Editing an antibody Fv against a DinB-like domain-containing protein

The target was a DinB-like domain-containing protein, represented by this sequence: MELLIKELKKLLIGGGAHVGLKDAAADIPFAMLGERPHGLPYSIWQLVEHIRIAQWDMLEFSKDGNHKSPKWPDEYWPEENAPADKNSWDKTLKQIDDDLNEFIELIQKRDLYEPIPHGSGQNILREAFQIADHAAYHIAEIVVIRRLLGIWK

The starting heavy and light chains, each numbered sequentially, were: VH: QVQLQQSGPRLVRPSQTLSLTCAISGDSISKSYVAWSWIRQSPSRGLEWLGRTYSRSPGSNEYAVSVKSRITVNPDTSRNQFTLQLNSVTPEDTALYYCARVHVTESASYLDYWGQGTLVTVSS VL: QSALTQPASVSGSPGQSITISCTGTSSDIGGNDYVTWYQQHPDKAPKVLLYYVSNRASGVSSRFSGSKSGNTASLTISGLQAEDQADYHCSSALPGGRFVFGGGTKLTVL

All structures and binding effects here were computed, and confirming them would take experiments.

In round 1, the variant heavy Y54->H/T105->G gave a large loss in predicted affinity. Heavy Y54 had rested against target M32 and L149 and hydrogen-bonded to the L149 backbone, while heavy T105 only grazed target P29 and F30. The variant had no reliable bound pose. A smaller, more polar ring or a more flexible loop could have been responsible.

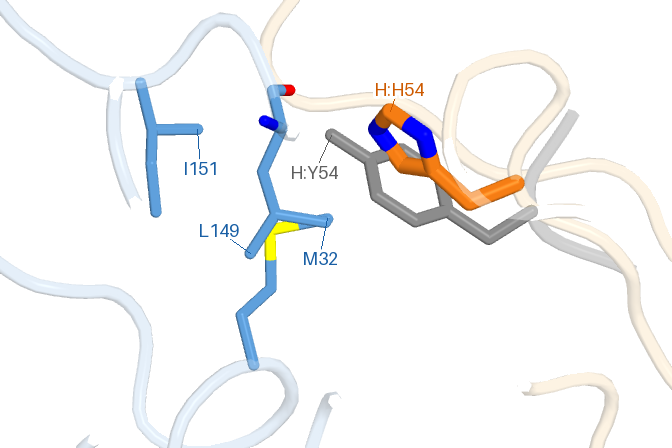
Heavy Y54->H near target M32, L149 and I151, with the old side chain gray, the new one orange and target residues blue. Each close-up shows one of several predicted models, with close polar atoms joined by dashes; the text follows the consensus of the predictions, so the two can differ.

Round 2 swapped in heavy S60->G/light N32->L, and the predicted binding ended up much weaker. Glycine removed the hydroxyl that had bonded to target E35, and leucine replaced a polar residue at the edge of target F30 and K86. The new complex was uncertain, and neither edit could be blamed separately.

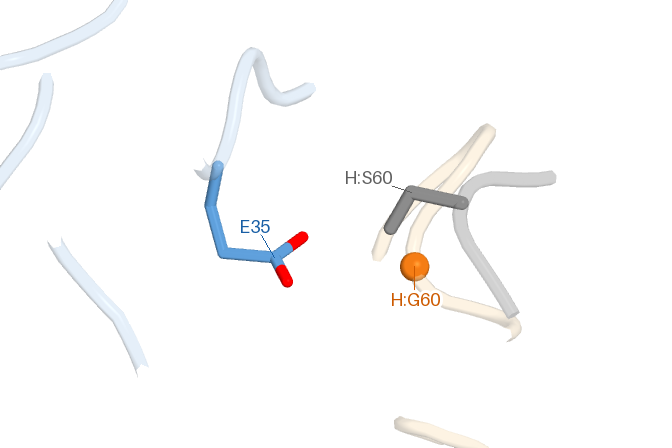
Heavy S60->G beside target E35, overlaid on the earlier pose.

Round 3 examined light S26->L. Modelled binding was greatly diminished, with no dependable pose. The serine had only brushed target D85, so its contacts did not explain the loss.

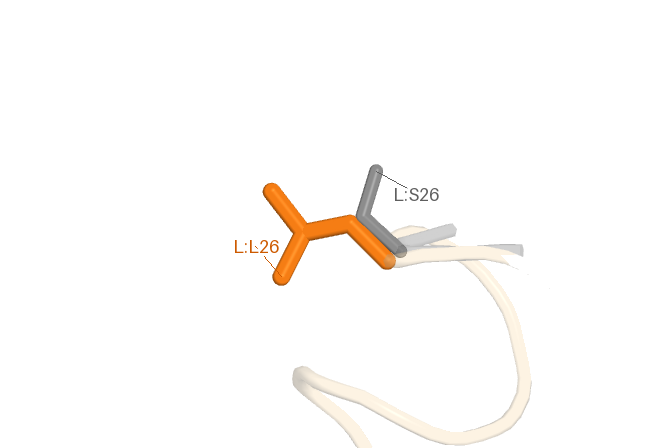
Light S26->L on the earlier pose, with no target residue near enough to draw.

After heavy R52->G in round 4, computed binding moved sharply downward relative to the working design. The arginine had formed a salt bridge with target E35. Glycine offers no partner for that negative charge, which probably explained why no convincing complex emerged.

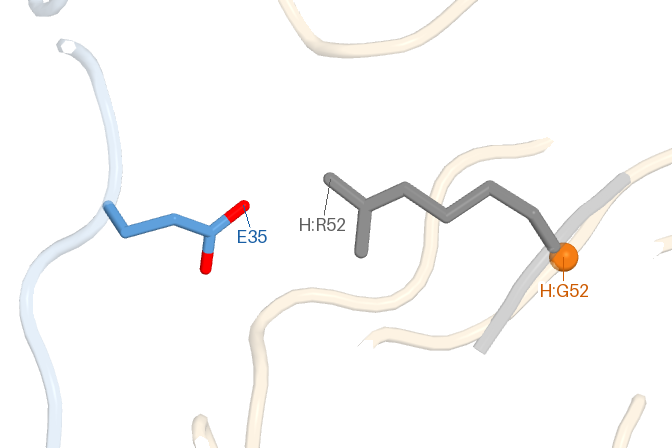
Heavy R52->G beside target E35, overlaid on the earlier pose.

In round 5, light G31->T/N32->W appeared to compromise predicted binding severely, leaving the pose unresolved. Light G31 had made a backbone-to-backbone hydrogen bond with target K86. Branched threonine may have distorted that backbone, or tryptophan may have crowded target F30 and K86.

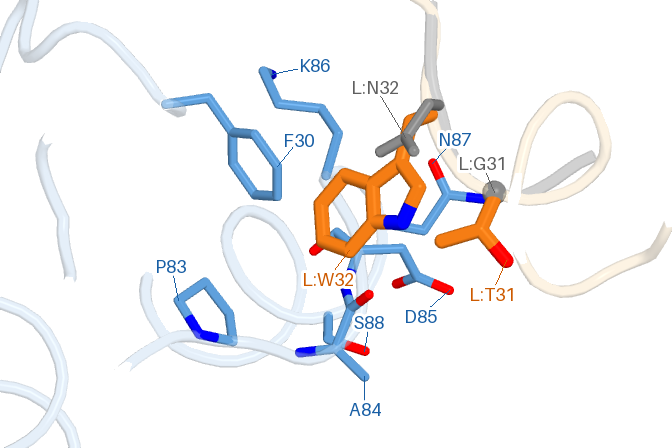
Light G31->T/N32->W near target F30 and P83 through S88, on the earlier pose.

The round 6 variant, heavy R56->Q, brought a large loss in predicted affinity and could not be placed with confidence. The arginine had lain against target L149 and G150 without a salt bridge, so the shorter glutamine may have lacked the reach to cover them.

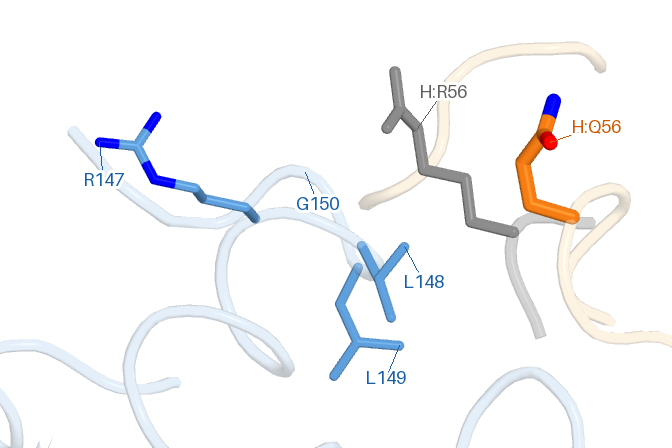
Heavy R56->Q near target R147 through G150, on the earlier pose.

With light N32->A swapped in for round 7, the Fv became a much weaker predicted binder with no settled pose. The asparagine's marginal contact with target F30 and K86 did not account for this. Its removal alone was costly, however, and may have contributed in rounds 2 and 5.

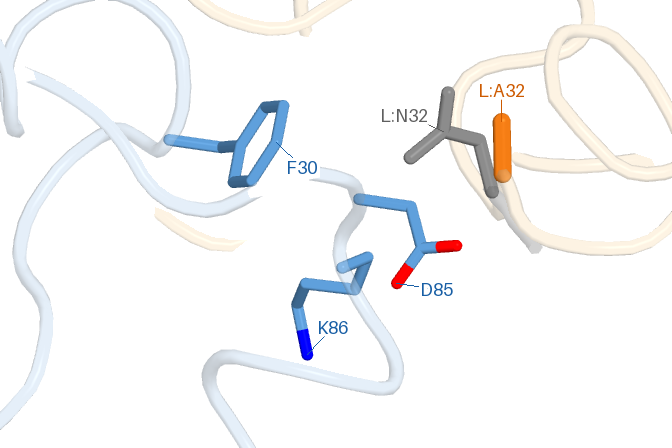
Light N32->A near target F30, D85 and K86, on the earlier pose.

Round 8 examined heavy Y33->M. Modelled binding was essentially unaffected. Methionine kept the packing against target P29 and I151 but lost the hydrogen bond to the I151 backbone, while heavy P58 gained contact with target H38. Either nonpolar coverage mattered more than the bond, or the new contact compensated. The starting Fv remained the working design.

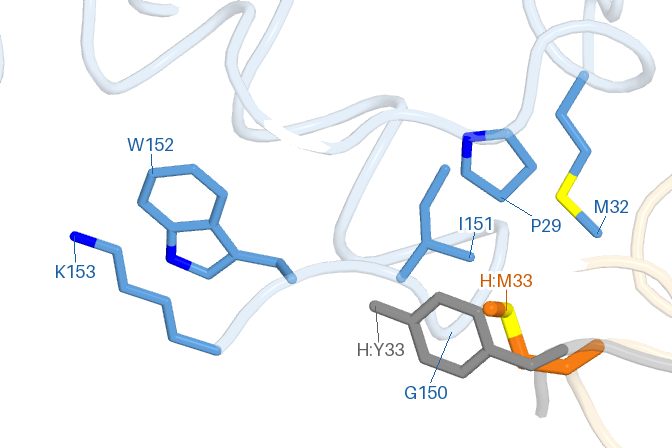
Heavy Y33->M among target P29, M32 and I151.

Following heavy R56->T/light L94->K in round 9, predicted binding fell steeply, and the pose became unreliable. Threonine shortened the side chain covering target L149 and G150, echoing round 6. Lysine also put a charge where leucine had skimmed the nonpolar target F30, so either edit could have hurt.

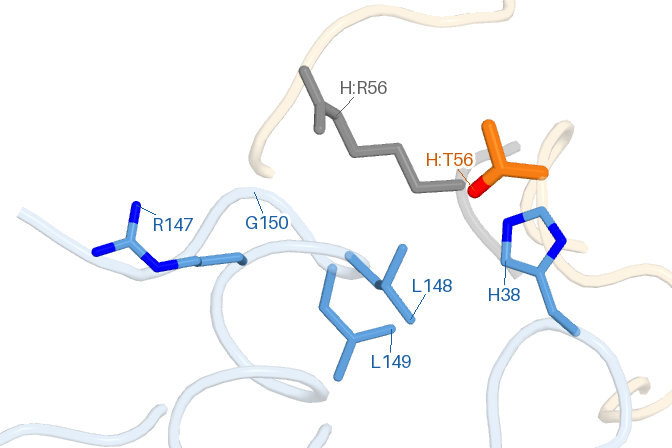
Heavy R56->T near target H38, L149 and G150.

In round 10, light G96->Y appeared to boost computed binding. Glycine had scarcely reached target A31, whereas tyrosine lay against target N81 and A82 and hydrogen-bonded to their backbones. A broad ring with a polar tip seemed well suited to this loop. The edit entered the working design.

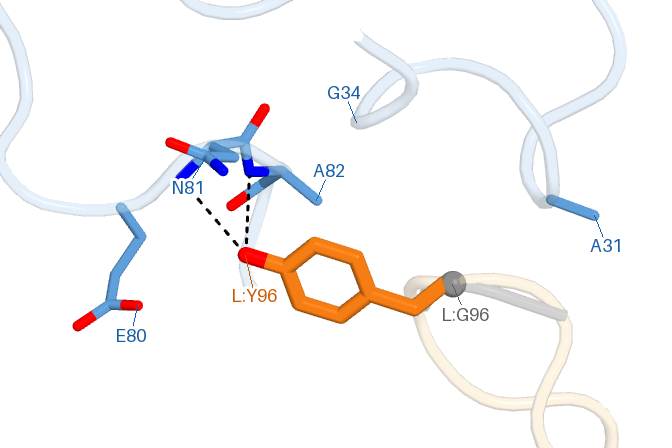
Light G96->Y near target A31, N81 and A82.

Round 11's variant, heavy S109->E, showed a large loss in predicted affinity. Glutamate packed against target A31, which serine had only grazed, and heavy E106 gained contact with target I28. These additions did not explain the loss, although partly burying a charge may have been costly. The working design was unchanged.

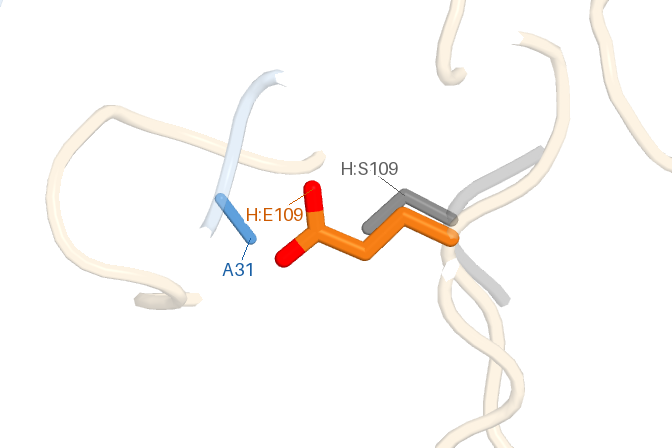
Heavy S109->E beside target A31.

Swapping in light Y96->E in round 12 left a far weaker predicted binder, without a trustworthy pose. Glutamate lacks the ring that covered target N81 and A82 and normally cannot donate a hydrogen bond. Either shortcoming might have mattered, and the tyrosine stayed.

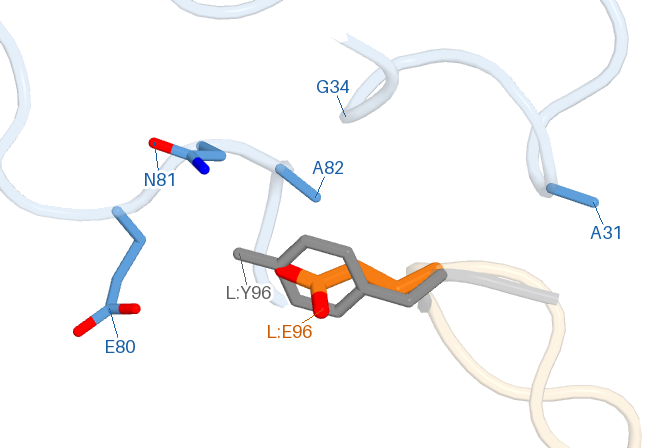
Light Y96->E near target E80, N81 and A82, on the earlier pose.

Round 13 examined heavy Y54->L/S109->E. Modelled binding was enhanced. Heavy Y54 had packed against target M32 in the working design, whereas leucine leaned on target E35, and heavy E109 again met target A31. Only the leucine distinguished this variant from round 11, so perhaps its smaller bulk let the glutamate settle better. Leucine was never tested alone, and both edits were carried forward.

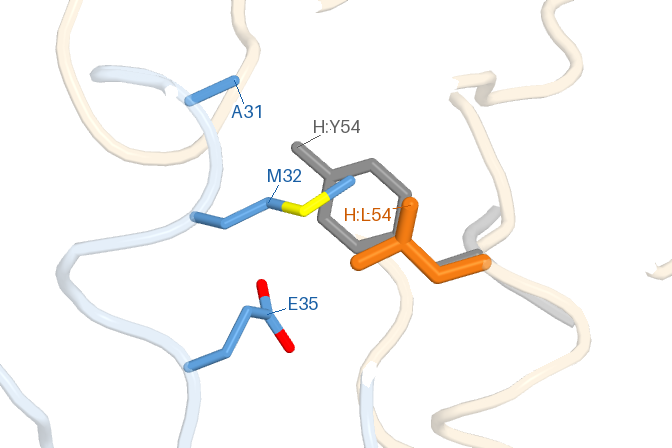
Heavy Y54->L near target A31, M32 and E35.

After light P95->A in round 14, computed binding dropped far below that of the working design, and no firm pose remained. Proline had nestled against target F30 and A84. Alanine offers less nonpolar surface and less backbone restraint, which may also have unsettled the neighboring light Y96.

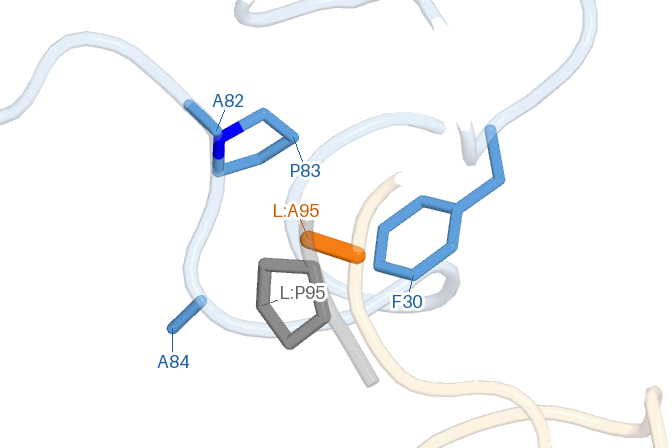
Light P95->A near target F30 and A84, on the earlier pose.

In round 15, light G31->K appeared to impair predicted binding badly, leaving the complex in doubt. By then the glycine backbone bonded to the backbones of both target K86 and N87. Together with round 5, this suggested that the close approach depended on glycine's small size or conformational freedom, and the edit was dropped.

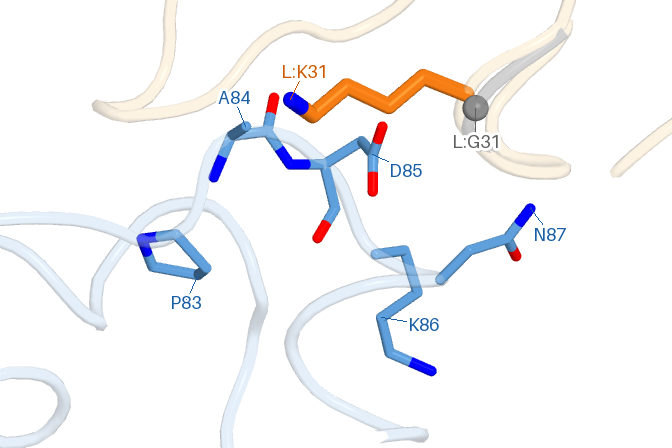
Light G31->K near target D85, K86 and N87, on the earlier pose.

In round 16, the variant heavy A35->L gave a gain in predicted affinity. Alanine had made no consistent target contact, while leucine just reached target A31 and M32. Heavy E109 gained a hydrogen bond to the target A31 backbone, and heavy V104 lost its contact with target M32. The benefit may therefore have come indirectly, through repositioned neighbors. The edit was kept.

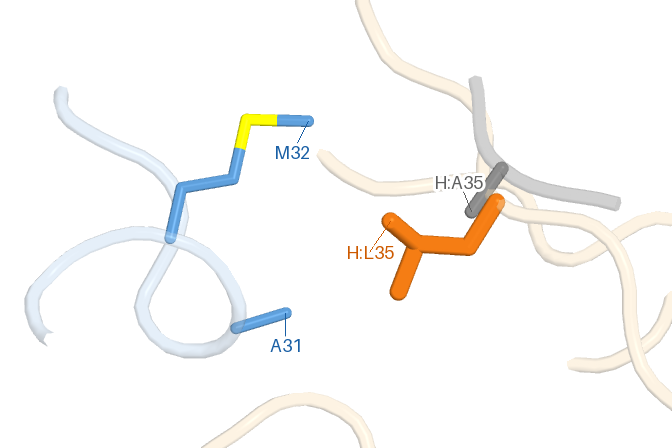
Heavy A35->L near target A31 and M32.

The best design combined heavy A35->L/Y54->L/S109->E with light G96->Y. It had a confidently modelled interface and was predicted to bind far better than the starting Fv.

Its sequences were: VH: QVQLQQSGPRLVRPSQTLSLTCAISGDSISKSYVLWSWIRQSPSRGLEWLGRTLSRSPGSNEYAVSVKSRITVNPDTSRNQFTLQLNSVTPEDTALYYCARVHVTESAEYLDYWGQGTLVTVSS VL: QSALTQPASVSGSPGQSITISCTGTSSDIGGNDYVTWYQQHPDKAPKVLLYYVSNRASGVSSRFSGSKSGNTASLTISGLQAEDQADYHCSSALPYGRFVFGGGTKLTVL

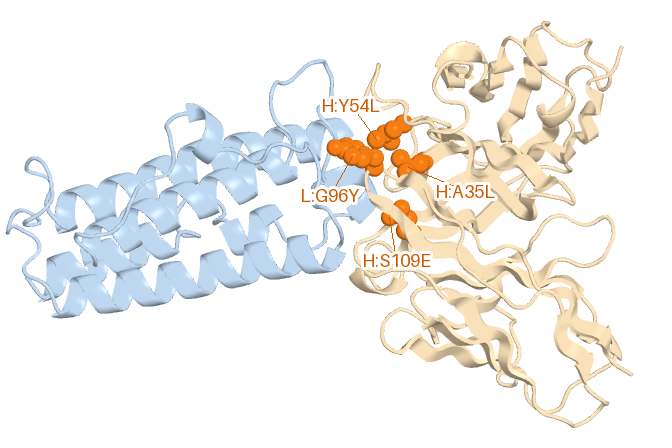
The final complex, with the target pale blue, the binder pale orange and the changed side chains as orange spheres.

The predictions favored a binder that combined nonpolar packing with hydrogen bonds to the target's backbone. On the light chain, that meant a hydrogen-bonding aromatic, Y96, for target N81 and A82, a rigid P95 for target F30 and A84, and a tiny G31 for target K86 and N87, with light N32 retained. Light Y34 also covered target F30 and K86 but was never varied.

On the heavy chain, the predictions favored a positive R52 for target E35, accompanied by the hydroxyls of heavy S57 and S60, and a long heavy R56 across target L149 and G150. Heavy position 33 accepted tyrosine or methionine against target P29 and I151. Around target A31 and M32, the preferred set was heavy L35, L54 and E109. The changes to avoid were shortening either arginine, replacing light G31, N32 or P95, placing leucine at light 26 or glutamate at light 96, and introducing heavy E109 without heavy L54.